The target was an orphan protein, or possibly one domain of it: MNIQKALAQFITFGSEKDEAIAVIVSAAAAKQPLFTLSTSIMLNVFERCLHNEIALDDLELWANVIEARDDIDCAECEGVIYALSNSEQMGELNHEKLAKLATLLQE

The starting binder was a nanobody: QVQLVESGGGLVQAEGSLRLSCLVSGDILGSYILGWYRQAPGKQREFVARIKSSDSTKYADSVRGRFTISKDNSKKTLYLQMGSLQPEDTAVYYCRLRQLRTYWGQGTQVTVSS

Modelled complex:
């Protein structure tokens, strides 16, 4: 699996996400963007989390990886990524907070 | 597992300098963020500076121009060079690593006397 495919699988919580994680953690970020985290992808992930298809604990790990890599363009969702990766400062994530974040992204 | 150990804190006079170190033991992944945070008595923990695996840096406005964050990959060590220290810089300083998970050090006390 190449890095561009691995980023897509990881970011979308795809069926090959575990293989993708292994590729991503061993690879340095490219000097240019390889994948864009869009609002629509973020909303899909949140919806799956609200339906218990994705664990809440996995969202912090997901946000940490996204923010640490310069080859992922997260400009559309920057504030949400910060909130997910800073639970000590923003308070513990729950379904109520997640639903509020999803509403803000949809305006 | 990953552990972070801060050192280099102490008592210093105003306008003085200190260099903080943070040793990372355990596996560092290919993409990460290393950072410094501080907490003064009665205040919330606040961001000071961070450096990414790419060497990209960011500073809080209150320390810009006075503090310098750096890392030595071969020694697995994060540094904070603090200059022109003032009494308001007095705090416990924490090292933080974000990769898959978030890790915190135990903190090191910095006290700046007038």
């Amino acid at each position: 699996m190449n890095i561009q495919k691995a980023l897509a699988q990881f970011i979308t919580f795809g069926s090959e996400k575990d293989e993708a994680i292994a590729v991503i953690v061993s690879a340095a970020a490219a000097k240019q963007p390889l994948f864009t985290l869009s609002t629509s992808i973020m909303l899909n992930v949140f919806e799956r989390c609200l339906h218990n298809e994705i664990a809440l604990d996995d969202l912090e790990l997901w946000a940490n990886v996204i923010e640490a890599r310069d080859d992922i363009d997260c400009a559309e969702c920057e504030g949400v990524i910060y909130a997910l990766s800073n639970s000590e400062q923003m308070g513990e994530l729950n379904h109520e907070k997640l639903a509020k974040l999803a509403t803000l992204l949809q305006e | 597992q990953v552990q972070l150990v801060e050192s280099g804190g102490g008592l210093v006079q105003a306008e003085g300098s200190l260099r903080l170190s943070c040793l990372v033991s355990g596996d560092i992944l290919g993409s990460y963020i290393l950072g410094w945070y501080r907490q003064a008595p009665g205040k919330q923990r606040e961001f000071v500076a961070r450096i990414k695996s790419s060497d990209s840096t960011k500073y809080a406005d209150s320390v810009r121009g006075r503090f310098t964050i750096s890392k030595d990959n071969s020694k697995k060590t994060l540094y904070l060079q603090m200059g022109s220290l003032q009494p308001e810089d007095t705090a416990v300083y924490y090292c933080r690593l974000r990769q898959l998970r978030t890790y915190w050090g135990q903190g090191t006390q910095v006290t700046v006397s007038s």

The site was largely helical. At one edge, the nanobody's CDR1 met the target's V25 and its E67–R69 stretch, while CDR2 reached the target's E67 and D70. CDR3 lay across the target's L61, N64, S85 and N86, and framework residues touched the target's E88 and Q89. Numbering runs sequentially along each chain, without an antibody scheme. Every structure and every verdict on binding here came from computation, with no experimental measurement behind it.

The first round made L100K+R101A, which in silico lowered affinity sharply relative to the starting design. The binder's L100 had rested against the target's V25 and made a backbone hydrogen bond to N64, while its R101 lay against the target's L61. The variant could not be placed reliably. A charge beside valine and the loss of a long side chain beside leucine could each have spoiled this hydrophobic contact.

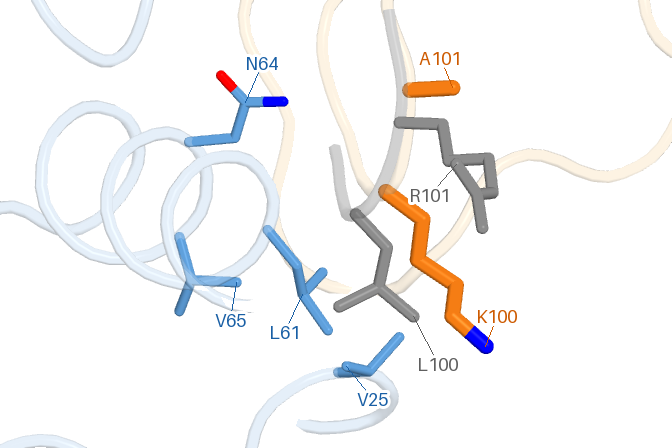
L100K+R101A near target V25, L61 and N64, with old side chains in gray, new ones in orange and target residues in blue. Here and below, any dashes link polar atoms that lie close in one sampled model; a bond that most other predictions lack is treated as absent in the text.

Next came S31D+R101Y+T102I, and predicted affinity fell far below the start. The binder's S31 had hydrogen-bonded to the target's R69, its R101 had touched L61, and its T102 had hydrogen-bonded to N64. Aspartate might seem a natural partner for arginine, but isoleucine at 102 gave up a hydroxyl, and no dependable complex emerged to show which change mattered.

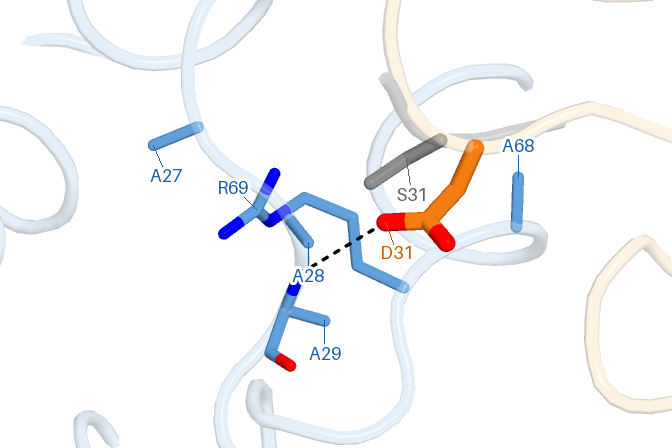
S31D beside target A27, A28, A68 and R69.

For S31M+S53M+R98L, the predicted call was reduced binding. The binder's R98 had formed a salt bridge with the target's E67 and hydrogen bonds with N64 and S85, none of which a leucine side chain can make. Methionines also replaced the serine bonded to the target's R69 and another that only grazed A68. The pose became uncertain, plausibly because greasy groups now faced polar partners.

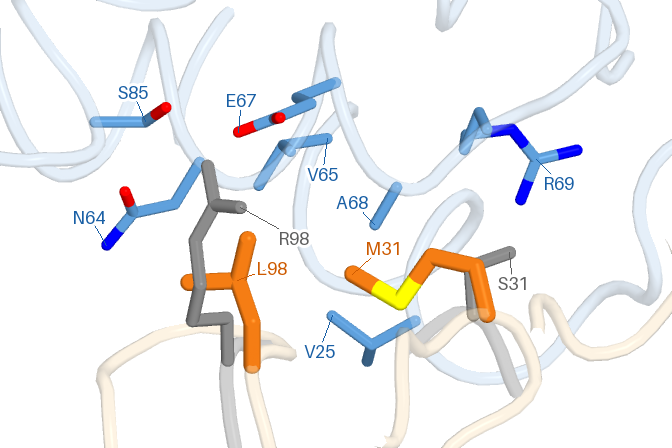
S31M+R98L among target N64, E67, R69 and S85.

L29M+S31I was computed to weaken binding greatly. The binder's L29 had leaned on the target's V25, and methionine kept that hydrophobic character, whereas isoleucine at 31 removed the hydroxyl available to the target's R69. That made position 31 the likelier culprit, though the pair was not separated and yielded no trustworthy pose.

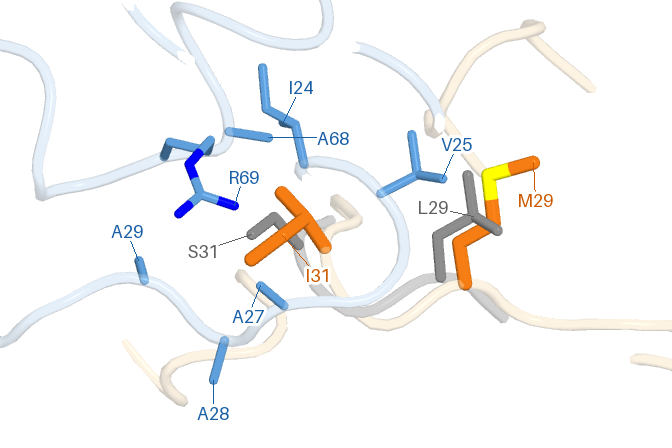
L29M+S31I near target V25, A68 and R69.

With K52R+R98P, modelled affinity dropped steeply. The binder's K52 had bonded to the backbone of the target's E67 and formed a salt bridge with D70. Arginine preserved the charge but altered its reach, while proline at 98 removed the salt bridge to the target's E67 and may have distorted CDR3. The model found no convincing placement, and the starting design remained the running best.

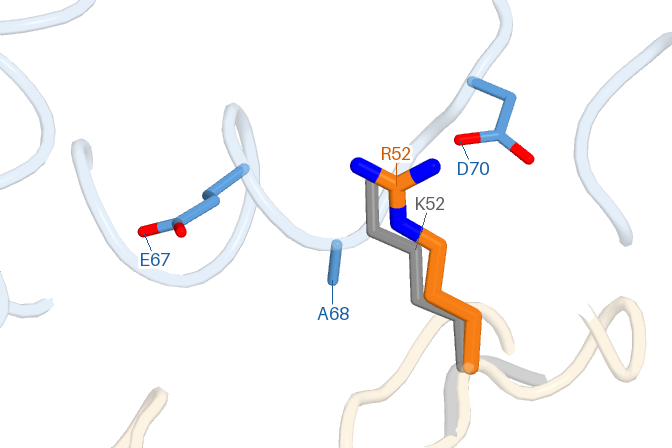
K52R, laid onto the earlier design's pose, beside target E67, A68 and D70.

The following round made G30V+R96Y, which was predicted to enhance binding and became the running best. The binder's G30 had made a backbone hydrogen bond with the target's V25; valine instead nestled against S26 and A27, a sensible fit for a small hydrophobic group. Tyrosine at 96 had no steady contact, but the binder's R98 took over R96's bonds to the target's S85 backbone and N86, giving up its own to N64. The binder's S31 also lost its packing against the target's R69, and its R45 a backbone bond to Q89. The valine's new packing was a plausible source of the gain, though it was not tested alone.

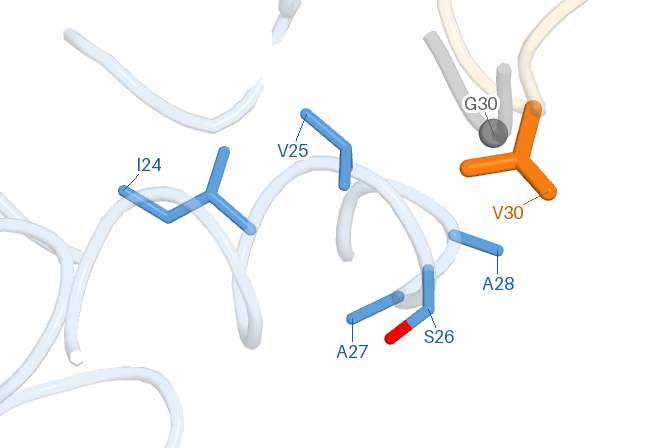
G30V against target V25, S26, A27 and A28.

In silico, D55G+T102P lowered affinity relative to that new design. Binder position 55 had no steady contact before or after, and proline at 102 merely brushed the target's N64 and E88, as threonine did by then. The binder's R98 exchanged its bond to the target's N86 for one to N64. These contacts did little to explain the loss.

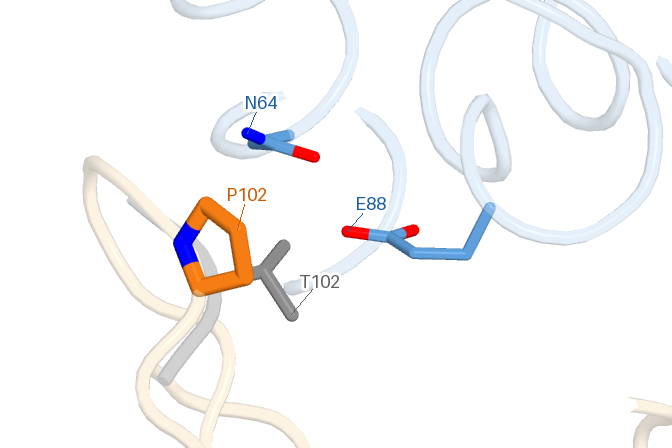
T102P near target N64 and E88.

I33H+L100P+T102G followed, with predicted affinity much worse and the pose unresolved. The binder's I33 had lain against the target's E67 and A68, and its L100 against V25 and L61, with the backbone bond to N64. Histidine made the first contact more polar, and proline shortened the second side chain and removed its backbone NH. Glycine at 102 sacrificed little contact but may have loosened the loop.

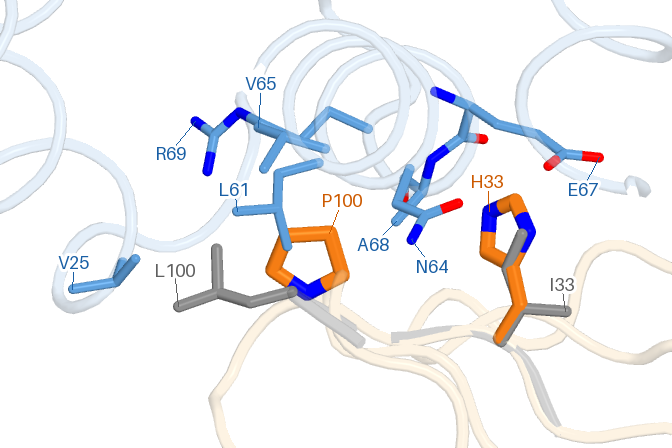
I33H+L100P, laid onto the earlier design's pose, near target V25, L61, N64, E67 and A68.

For S54R alone, the model called for weaker binding. The binder's serine had hydrogen-bonded to the target's D70, so arginine might have been expected to form a salt bridge there. Instead the nanobody adopted a different pose, with R54 bonded to the target's N64 and the backbone of S85. The long side chain apparently did not suit the original arrangement.

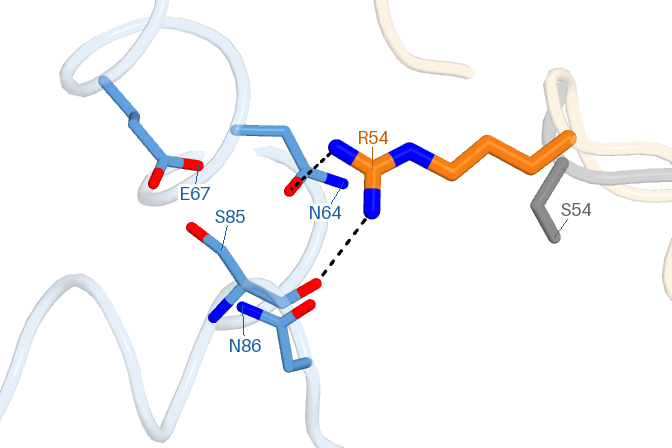
S54R, with the old binder laid onto the new pose, near target N64, E67, S85 and N86.

S31T+L100D was expected from the calculation to lower affinity drastically, and it gave no reliable complex. Threonine retained a hydroxyl like the one bonded to the target's R69, though with an added methyl. Aspartate at binder position 100 was the harsher change, putting a charge where leucine had met the target's V25 and L61, but either could have contributed.

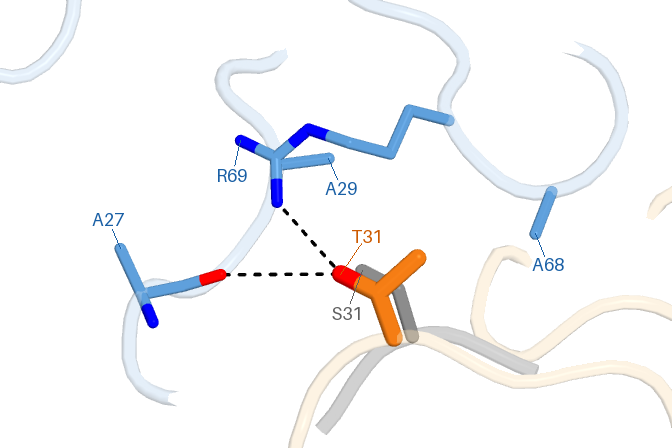
S31T beside target A27, A29, A68 and R69.

After R98K, predicted affinity was about the same, and the running best stood. Lysine kept arginine's packing against the target's N64 and S85, its salt bridge with E67, and its bonds to the S85 backbone and N86. The salt bridge to the target's E88 disappeared, while the binder's V30 gained contact with A28. The guanidinium group itself therefore seemed dispensable.

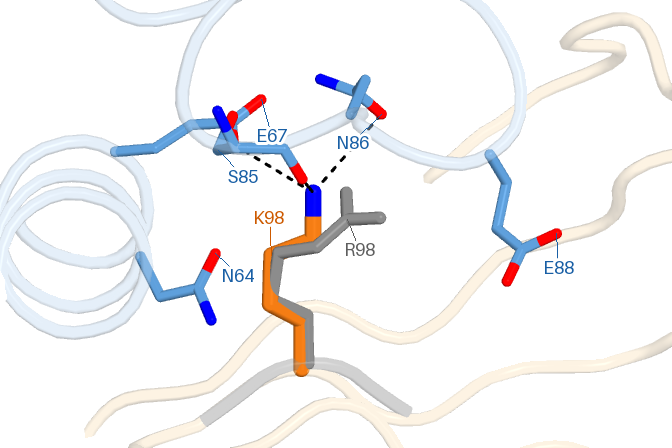
R98K among target N64, E67, S85, N86 and E88.

For R98Q+R101K+T102N, the predicted call was stronger binding, and this became the running best. Glutamine at binder position 98 gave up the salt bridges and the bonds to the target's S85 and N86, but lay against N64 and hydrogen-bonded to its backbone and to E67. Asparagine at 102 turned a glancing contact into hydrogen bonds with the target's E60 and S85 backbone. Lysine at 101, like arginine, only skimmed the target's N64. Amides can both donate and accept hydrogen bonds, which probably suited this polar surface, though the credit belonged to the set.

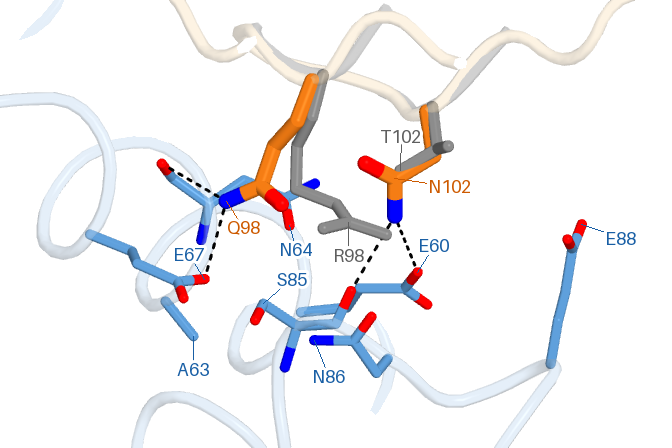
R98Q+T102N among target E60, N64, E67 and S85.

Y96R, a return to the original residue, raised affinity in silico and was carried forward. Tyrosine had made no lasting contact, whereas arginine hydrogen-bonded to the backbone of the target's S85. The binder's Y37 lost a bond to the target's Y82 along the way. With arginine gone from position 98, a long donor at 96 may have become more useful, so this did not show what tyrosine had contributed earlier.

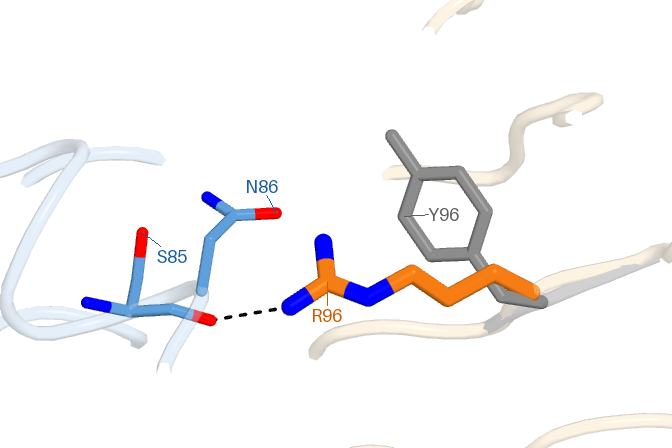
Y96R beside target S85 and N86.

Then came S54G+L100G, for which computed affinity worsened severely. The binder's L100 by now covered the target's I21, V25 and L61, and its S54 still bonded to D70. Glycines removed both side chains and added flexibility to both loops, which could readily account for the failure to settle on a pose.

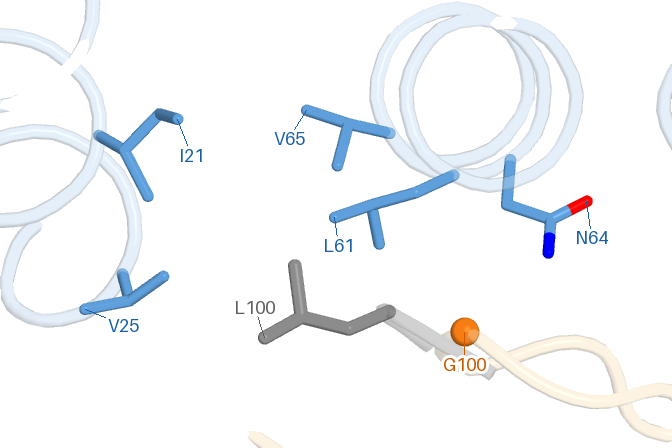
L100G facing target I21, V25, L61 and N64.

V30Y+Q98E+L100I was predicted to reduce binding heavily. Tyrosine at binder position 30 touched the same target residues as valine, S26, A27 and A28. Isoleucine at 100 kept the target's V25, L61 and the backbone bond to N64, but no longer reached I21. Glutamate at 98 lost glutamine's hydrogen bonds and put a negative charge close to the target's E67. Repulsion was the most obvious explanation, perhaps compounded by poorer packing.

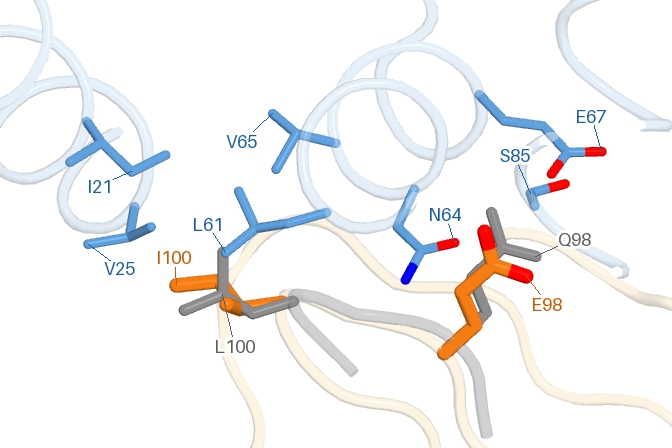
Q98E+L100I near target I21, V25, L61, N64 and E67.

In the model, Y32W left affinity essentially unchanged and was not adopted. Both rings made only fleeting contact with the target's A68, so the larger one apparently found no further surface to cover.

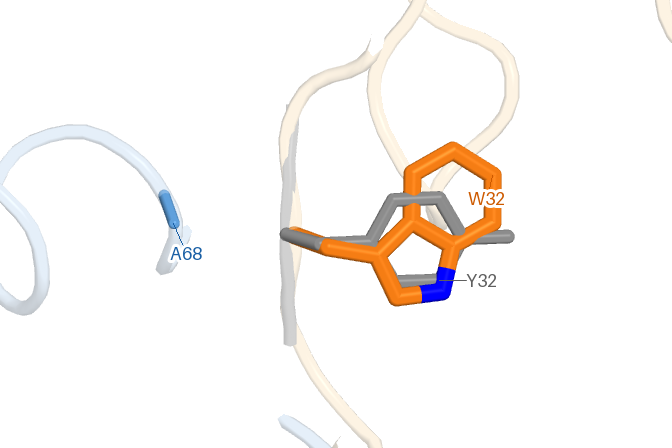
Y32W near target A68.

With S31K+S53V+S54I, predicted affinity fell a long way and no credible pose remained. The binder's S31 had touched the target's A68 and bonded to R69, so lysine there would have brought like charges together. Valine replaced a serine at the fringe of the target's A68, and isoleucine removed the hydroxyl bonded to D70. Both polar contacts were probably compromised.

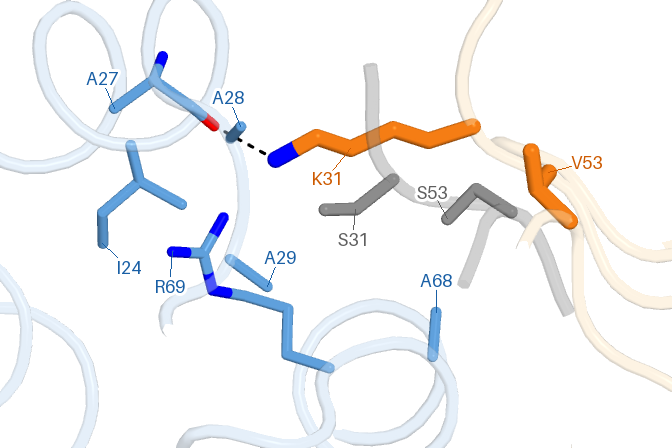
S31K+S53V near target A28, A68 and R69.

For S54Y, the predicted call was reduced binding. Serine had simply hydrogen-bonded to the target's D70, while tyrosine bonded to both its side chain and backbone and lay against it too. The richer contacts did not explain the decline. Taken with S54R, the result suggested that this binder position preferred a small residue.

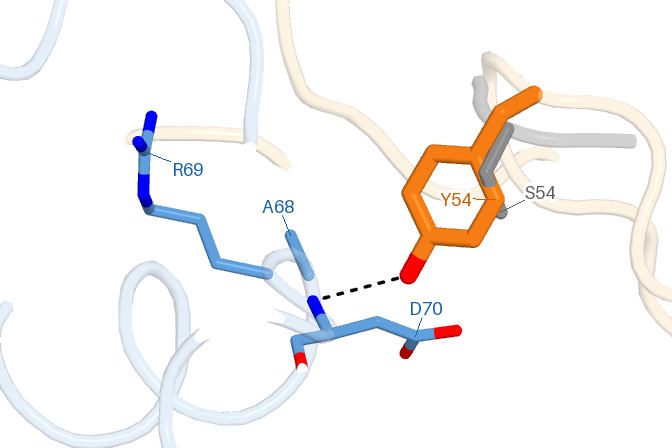
S54Y beside target A68, R69 and D70.

Q98S+Q99D lowered affinity markedly in silico. Serine at binder position 98 bonded to the target's N64 but lacked glutamine's packing there and its bond to E67. Aspartate at 99 remained peripheral to the target's N64 and V65, although it added negative charge near an acidic surface. The binder's V30 also lost touch with the target's A27. Shorter reach and unfavorable charge may both have counted.

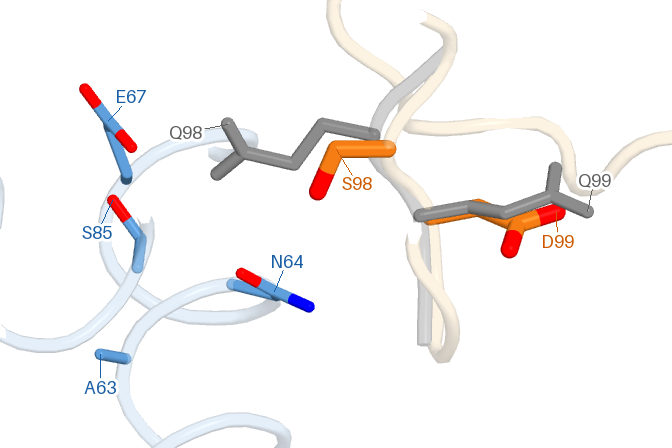
Q98S+Q99D near target A63, N64, E67 and S85.

The best design overall carried G30V+R98Q+R101K+T102N, with position 96 back at arginine. Its interface was confidently modelled, and its predicted binding was far better than that of the start: QVQLVESGGGLVQAEGSLRLSCLVSGDILVSYILGWYRQAPGKQREFVARIKSSDSTKYADSVRGRFTISKDNSKKTLYLQMGSLQPEDTAVYYCRLQQLKNYWGQGTQVTVSS

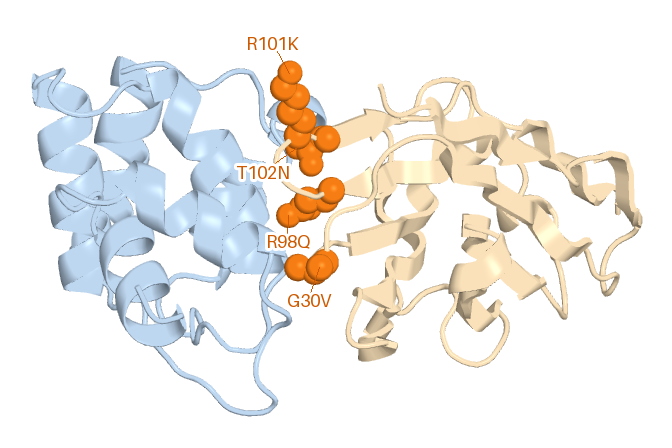
The whole final complex, with the target in pale blue, the binder in pale orange and side chains that differ from the start as orange spheres.

The predictions favored a binder that covered the target's small hydrophobic patch and matched the polar surface beside it. Leucine at binder position 100 sat over the target's I21, V25 and L61, with L29 also on V25, V30 against S26–A28, and I33 against E67 and A68. On the polar side, they favored amides at binder positions 98 and 102, bonding to the target's E60, N64, E67 and S85 backbone, together with arginine at 96 for that same backbone. The binder's S31 served the target's R69, and its K52 and small S54 served D70. Framework residues Y37, R45 and W104 completed the interface at the target's N86, E88 and Q89.

The predictions argued against bulky residues at binder position 54, acidic ones at 98 near the target's E67, and charge, proline or glycine at 100. Every variant that replaced S31 or L100 fared worse, so both looked worth keeping, although neither was ever changed alone.